Student: The target is a bulb-type lectin domain-containing protein from Streptomyces, with this sequence: MEPDSHRTRRAPTGTVIAGTHVFRAGQPARAGAASVSVEPDGNFVVRDGSGVVRWAANTASLADRAVFQADGNLVVVASDGTTVWQSGTAGHPGAELVLQESGRLLITSVSGSVLWSGGVLA

The starting binder is a nanobody: QVQLVESGGGVVQPGRSLRLSCAASGSLSRLLVTGWYRQAPGKQRELVASIQIYDGSTNYADSVKGRFTISRDNSKNTMYLQMNSLKPEDTAVYYCYAVVSTSPSSARAKTKAYWGQGTQVTVSS

Modelled complex:
Amino acid sequence: MEPDSHRTRRAPTGTVIAGTHVFRAGQPARAGAASVSVEPDGNFVVRDGSGVVRWAANTASLADRAVFQADGNLVVVASDGTTVWQSGTAGHPGAELVLQESGRLLITSVSGSVLWSGGVLA
Amino acid sequence: QVQLVESGGGVVQPGRSLRLSCAASGSLSRLLVTGWYRQAPGKQRELVASIQIYDGSTNYADSVKGRFTISRDNSKNTMYLQMNSLKPEDTAVYYCYAVVSTSPSSARAKTKAYWGQGTQVTVSS
Repeated sequence: MEPDSHRTRRAPTGTVIAGTHVFRAGQPARAGAASVSVEPDGNFVVRDGSGVVRWAANTASLADRAVFQADGNLVVVASDGTTVWQSGTAGHPGAELVLQESGRLLITSVSGSVLWSGGVLA
Repeated sequence: QVQLVESGGGVVQPGRSLRLSCAASGSLSRLLVTGWYRQAPGKQRELVASIQIYDGSTNYADSVKGRFTISRDNSKNTMYLQMNSLKPEDTAVYYCYAVVSTSPSSARAKTKAYWGQGTQVTVSS
């Protein structure tokens, strides 16, 4: 029985990450063929199903890992521990990180409000 | 291939304002992000504010939200940081930075960062 079943789930429009989750290099989260990952060049990147970059934090090649925190903040961290990008969504316990198959990345509150979004909006 | 020149630092009293500028030149057609980091003595550097060029979205450190405003004038290739209600905790060297794409293909997001020389901001009574 896997202890991380509460960190991700699938929904009709994508993949939902609830609770603390760490993105390490080479360990993407996926929604269909779309992905979000820390890439080898030190960036945190969302790609759609065709591999096209839809959003990136553009972290000056400094990204070592990204962390979705239980308080609702998404933080990209350099190897020396410094924050090099954040979503600014702390203070929203129970928020979820949602990757859509279209290559949109969202943070939603418990009420379903969009707190932050990356990627191209229609 | 990108040069960044900062200005506007100085010594001010708490509660006052400063406006930092960063003039960019060189190969800017693939600019992705521009913004500011700061480093106080004995501390790790931290993000202060940034702008994504694609959609103009901004990112701020929690410690500066509501007090600092980043803006950009595309016609002059100049970025600004308006710093209001300054506190002693804002004392640091402020660095502007720019991230450019080094890949012509959108399928491969390779980037390079460029940094300014830094400008000192000191907030003390």

Where do they meet?

Tutor: On target strands carrying Arg47, Trp55, Ala56 and Val84 to Gln86, and loops carrying Ser50 to Val53, Ala57, Asn58 and Ala60. Numbering is sequential along each chain, not an antibody scheme. All structures and outcomes here are computed estimates, and none has been measured. Each mutant changes the best nanobody so far, called the template.

Student: What happens with tyrosine 54 to phenylalanine plus alanine 113 to tryptophan?

Tutor: The mutant comes out behind in the prediction. In the template, Tyr54 in CDR2 touches target Val120, and Ala113 in CDR3 touches target Ala60. The mutant has no reliable pose, so crowding by tryptophan is only a guess.

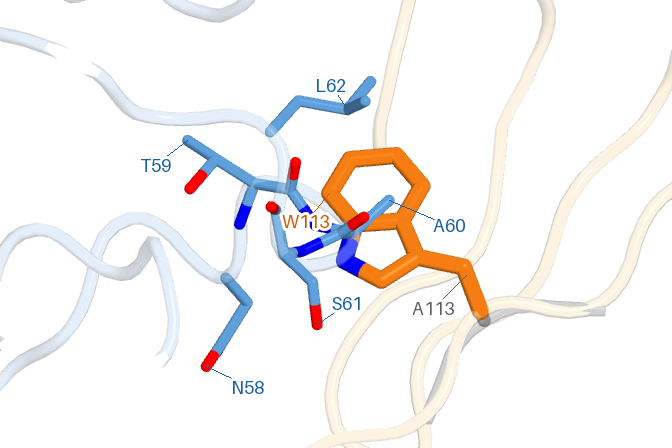
Alanine 113 to tryptophan, overlaid on the template's pose near target Asn58 and Ala60, with the old side chain gray, the new orange and the target blue. The close-ups each come from a single predicted structure, whose polar contacts are dashed; a bond that most other predictions lack is treated as absent in the text.

Student: And alanine 109 to tyrosine, in CDR3?

Tutor: It is superior by the score and becomes the template. Alanine reaches only target Val53. Tyrosine also rests on Ala56 and hydrogen-bonds to Asn58, so a ring with a polar tip seems to suit this mixed surface.

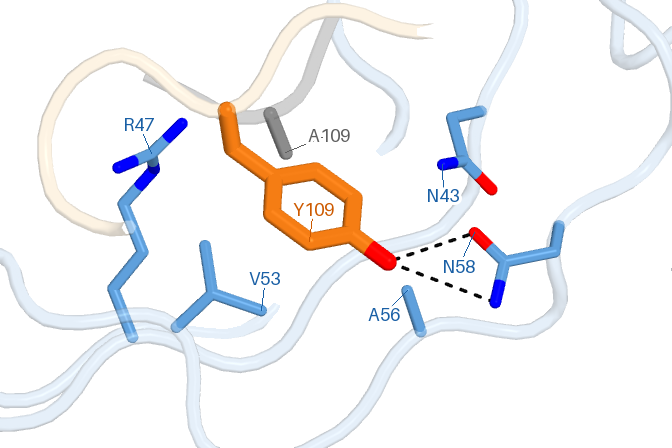
Alanine 109 to tyrosine, near target Val53, Ala56 and Asn58.

Student: Valine 33 to asparagine, in CDR1?

Tutor: This comes out far ahead and is carried forward. Both side chains lie against target Asn58, and the binder's Tyr109 now touches target Leu121. An amide may suit a polar neighbor better, but the contacts hardly explain so large a gain.

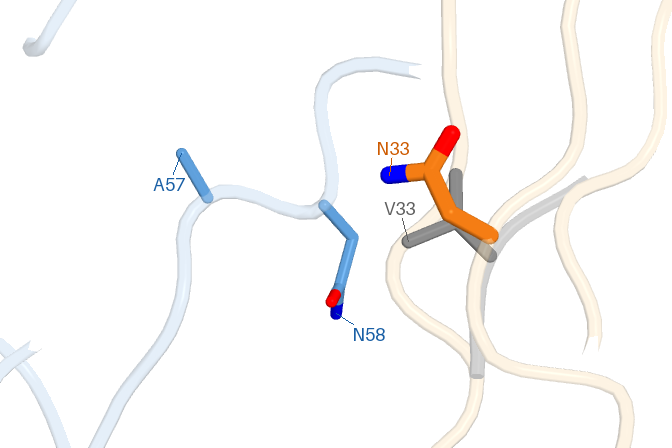
Valine 33 to asparagine, beside target Ala57 and Asn58.

Student: What about leucine 32 to alanine with tyrosine 54 to phenylalanine?

Tutor: The pair is inferior by the score. In CDR1, alanine only grazes target Asn58, where leucine sits snugly. Phenylalanine keeps Tyr54's current contact with target Trp55, but both it and Tyr109 lose Leu121. A new backbone hydrogen bond from binder Pro104 to target Val53 evidently does not compensate.

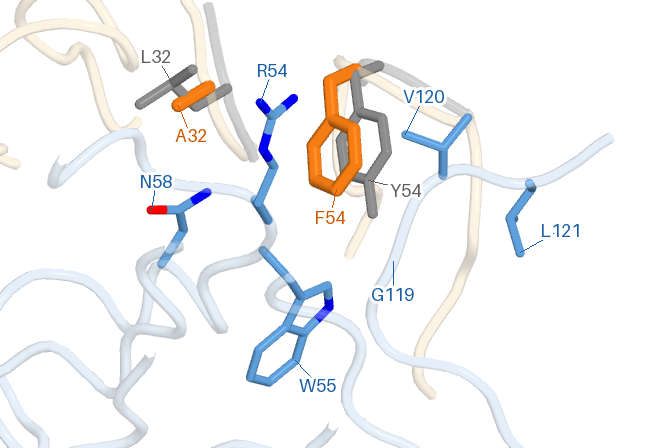
Leucine 32 to alanine and tyrosine 54 to phenylalanine, near target Trp55, Asn58 and Leu121.

Student: Serine 106 to aspartate with tyrosine 109 to arginine, both in CDR3?

Tutor: The prediction puts them behind. Asp106 makes a backbone hydrogen bond with target Val53, which serine only brushes. Arg109, however, keeps Val53 while giving up Ala56, Asn58 and Leu121, and binder Tyr54 also loses Leu121. The missing ring is a plausible cause, though neither change is isolated.

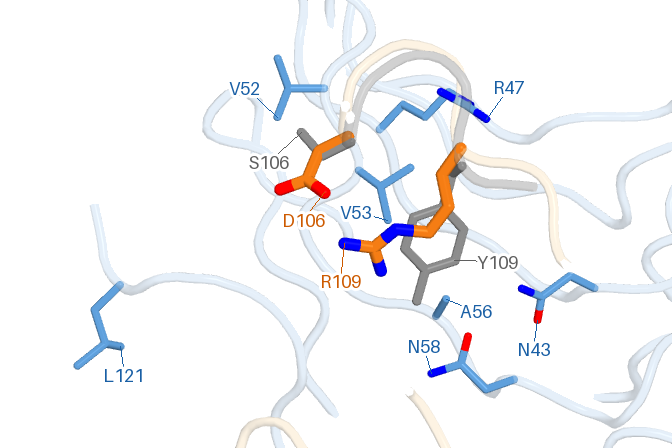
Serine 106 to aspartate and tyrosine 109 to arginine, near target Val53, Ala56 and Asn58.

Student: Leucine 32 to methionine?

Tutor: By the score, it is far inferior. Methionine scarcely meets target Asn58, and Tyr109 loses target Leu121, although binder Trp115 gains target Ala60. Leucine's branched shape may matter more than hydrophobicity alone.

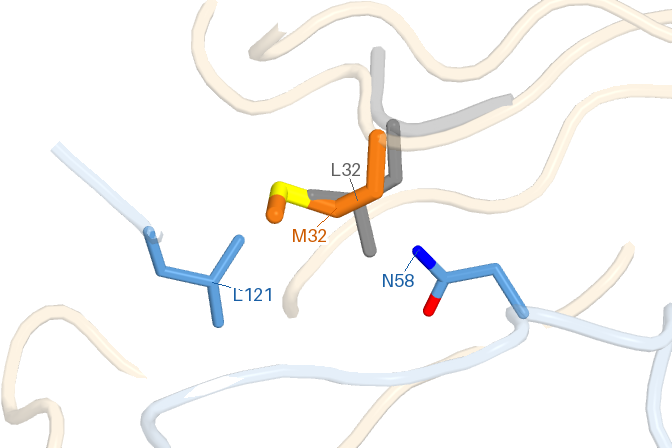
Leucine 32 to methionine, with target Asn58 and Leu121.

Student: Tyrosine 54 to glutamate with alanine 107 to lysine?

Tutor: That mutant comes out ahead and is the new template. Glu54 has no stable partner, and neither it nor Tyr109 touches target Leu121. In CDR3, Lys107 keeps alanine's backbone hydrogen bond to target Arg47, adds one to Ser50's backbone and lies against Val52. Binder Ser106 also pairs with Val53's backbone. Lysine's reach may help, but the credit belongs to the pair.

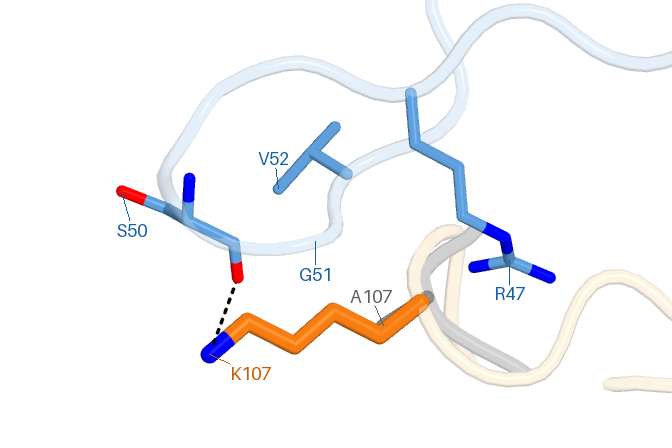
Alanine 107 to lysine, near target Arg47, Ser50 and Val52.

Student: Asparagine 59 to leucine with valine 99 to serine?

Tutor: Together they fall far behind. Asn59 in CDR2 rests on target Trp85 and Gln86 and hydrogen-bonds to Gln86's backbone, while Val99 in CDR3 touches target Ala60. Leucine's side chain cannot hydrogen-bond and serine is less hydrophobic, but without a dependable pose the cause stays uncertain.

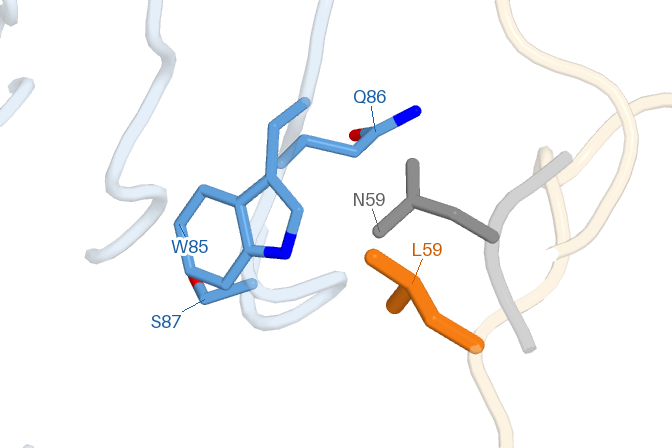
Asparagine 59 to leucine, near target Trp85, Gln86 and Ser87.

Student: Tyrosine 109 to serine?

Tutor: It is inferior by the score. Tyrosine's contacts with target Val53, Ala56 and Asn58 give way to a faint touch on Arg47, and binder Lys107 loses its bond to target Ser50. Serine has a hydroxyl but probably lacks the reach.

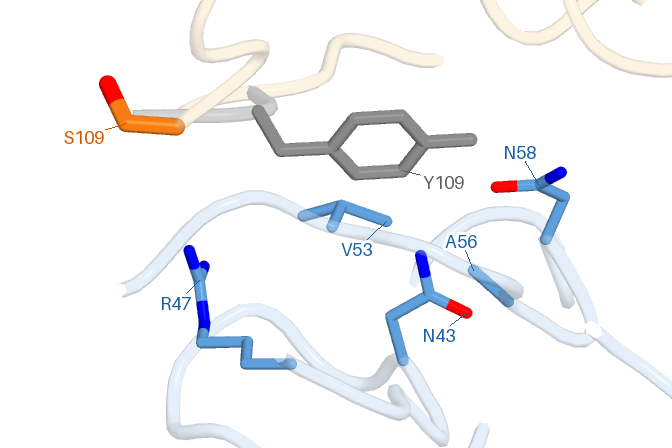
Tyrosine 109 to serine, near target Arg47, Val53, Ala56 and Asn58.

Student: Asparagine 59 to histidine?

Tutor: The prediction places it far behind. Histidine still meets target Trp85 and picks up Ser87, but the packing and hydrogen bond with Gln86 disappear. Since leucine cannot make that bond either, asparagine's small amide looks important.

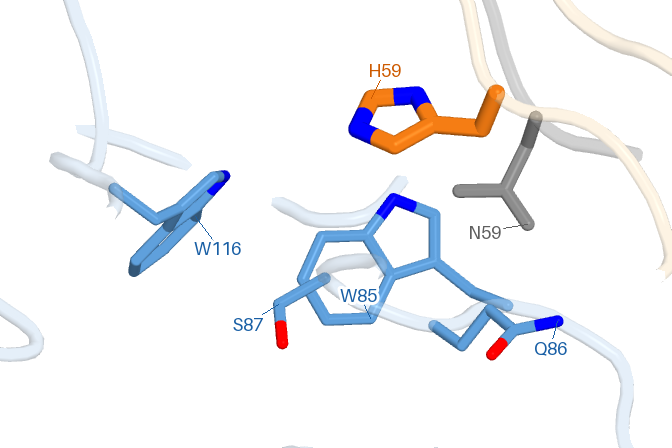
Asparagine 59 to histidine, near target Trp85, Gln86 and Ser87.

Student: Glutamine 52 to glycine, in CDR2?

Tutor: This one is far inferior by the score. Glutamine hydrogen-bonds to target Asn58 and the backbone of Ala56 and Ala57. Glycine makes no lasting contact, which suggests those bonds anchor the interface.

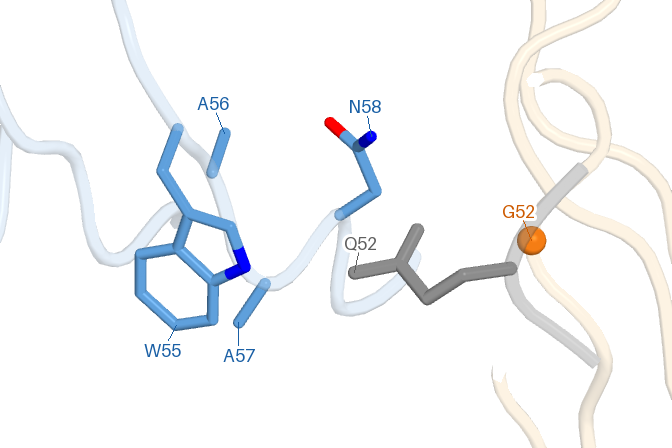
Glutamine 52 to glycine, near target Ala56, Ala57 and Asn58.

Student: Serine 106 to threonine with tyrosine 109 to serine?

Tutor: They come out behind. Thr106 loses the backbone pairing with target Val53. Ser109 skims target residues including Asn43, Arg47 and Val53, without tyrosine's packing or its bond to Asn58. Ser109 alone is also inferior, so threonine's share is unclear.

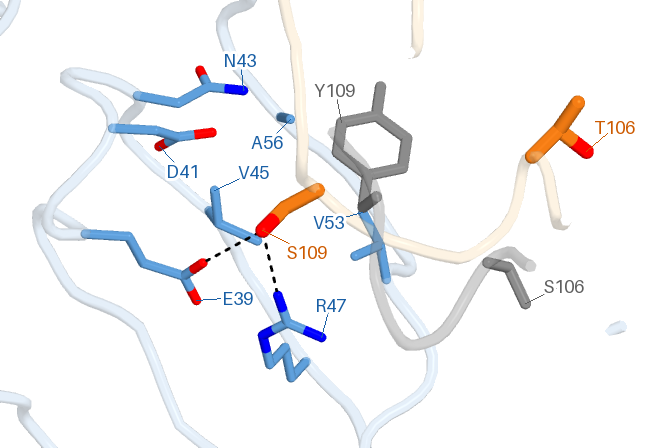
Serine 106 to threonine and tyrosine 109 to serine, near target Asn43, Arg47 and Val53.

Student: Arginine 30 to serine, in CDR1?

Tutor: It is about level by the score, so the template keeps arginine. Neither side chain consistently touches the target, which probably explains the indifference.

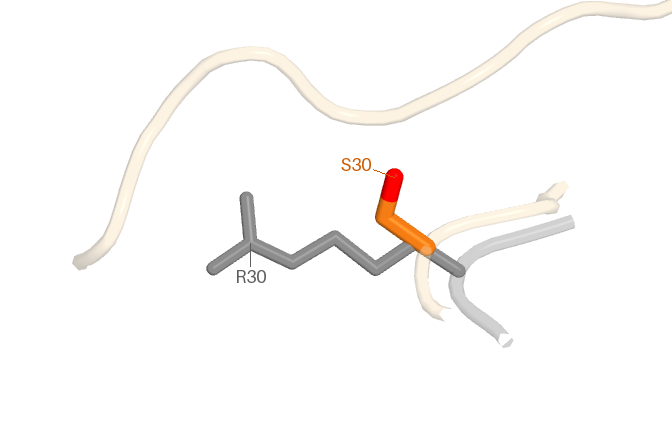
Arginine 30 to serine, with no target residue close enough to draw.

Student: Leucine 32 to tyrosine?

Tutor: It comes out far behind. Tyrosine hardly reaches target Asn58, and binder Trp115 again gains target Ala60. Smaller, more flexible and aromatic replacements all loosen the Asn58 contact, pointing to a particular fit for leucine.

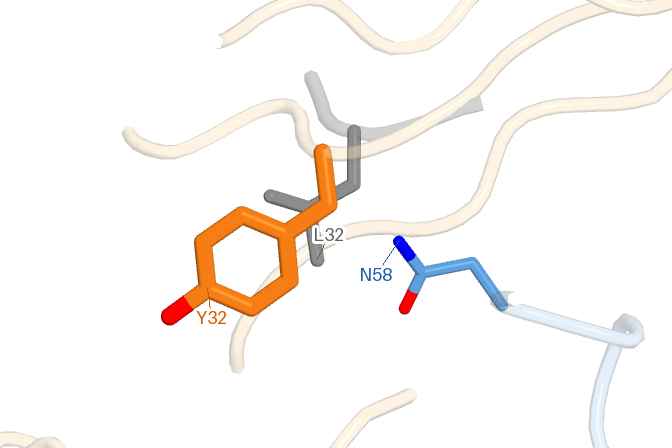
Leucine 32 to tyrosine, beside target Asn58.

Student: Tyrosine 109 to tryptophan?

Tutor: The score rates it inferior. Like tyrosine, tryptophan lies on target Val53 and Ala56 and hydrogen-bonds to Asn58, so the contacts do not explain the drop.

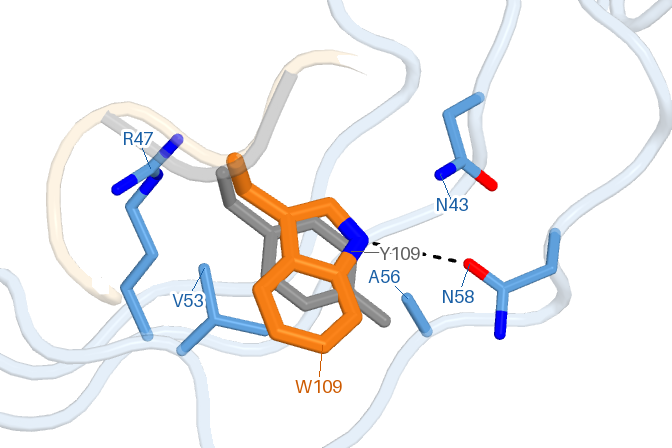
Tyrosine 109 to tryptophan, near target Val53, Ala56 and Asn58.

Student: Glutamine 52 to methionine?

Tutor: It trails far behind in the prediction. Methionine touches target Ala57 but makes none of glutamine's hydrogen bonds, and binder Lys107 loses target Ser50. New contacts from binder Asn33 and Val99 to target Asn58, and from Trp115 to Ala60, do not rescue it. Methionine has similar length, so the amide seems to be what counts.

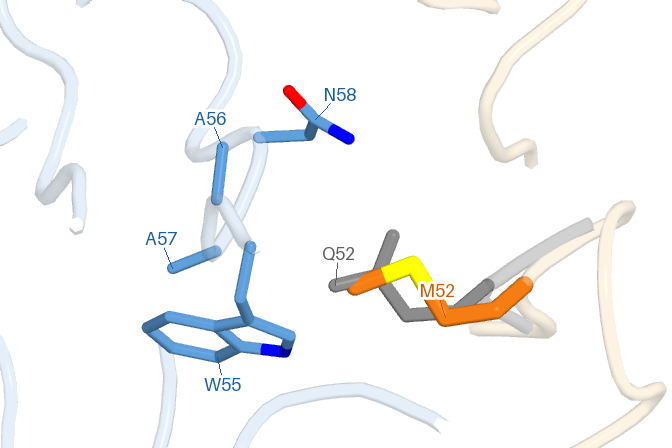
Glutamine 52 to methionine, near target Ala56, Ala57 and Asn58.

Student: Serine 106 to arginine with lysine 107 to arginine?

Tutor: The pair is superior by the score and becomes the template. Arg106 keeps the backbone pairing with target Val53 and adds a hydrogen bond to that backbone. Arg107 retains lysine's contacts with target Arg47, Ser50 and Val52. The added bond may help, though the changes are not separated.

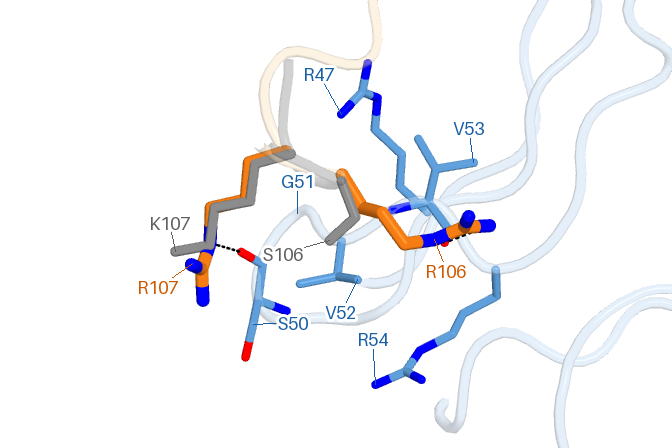
Serine 106 to arginine and lysine 107 to arginine, along target Arg47 and Ser50 to Val53.

Student: Which design is best overall?

Tutor: That last one, carrying Asn33, Glu54, Arg106, Arg107 and Tyr109. It comes out far ahead of the start, with a confidently predicted interface: QVQLVESGGGVVQPGRSLRLSCAASGSLSRLLNTGWYRQAPGKQRELVASIQIEDGSTNYADSVKGRFTISRDNSKNTMYLQMNSLKPEDTAVYYCYAVVSTSPSRRRYKTKAYWGQGTQVTVSS

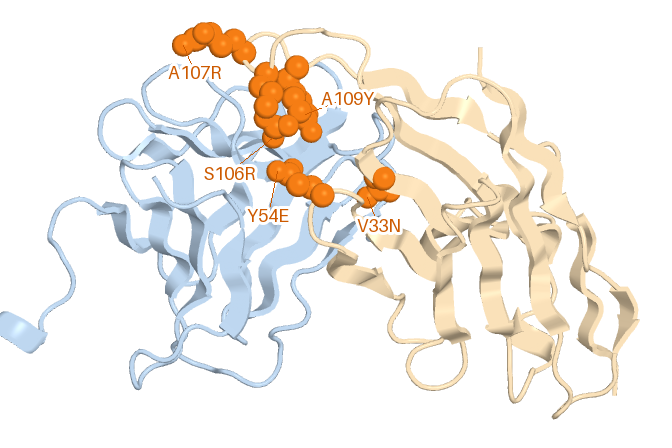
The final complex, with the target pale blue, the binder pale orange and changed side chains as orange spheres.

Student: So what does this target want from a binder?

Tutor: The predictions favor amides that hydrogen-bond to its backbone: binder Gln52 at target Ala56 and Ala57, and Asn59 at Gln86. Around target Asn58 they favor branched Leu32, polar Asn33 and Tyr109, whose ring also covers Val53 and Ala56. Along target Ser50 to Val53 they favor long, basic side chains at binder 106 and 107, though that evidence comes from paired changes.

They disfavor replacing either anchoring amide, exchanging Leu32, or putting serine or tryptophan at 109. Binder position 30 looks tolerant, and the ring at 54 appears dispensable, at least alongside a basic residue at 107.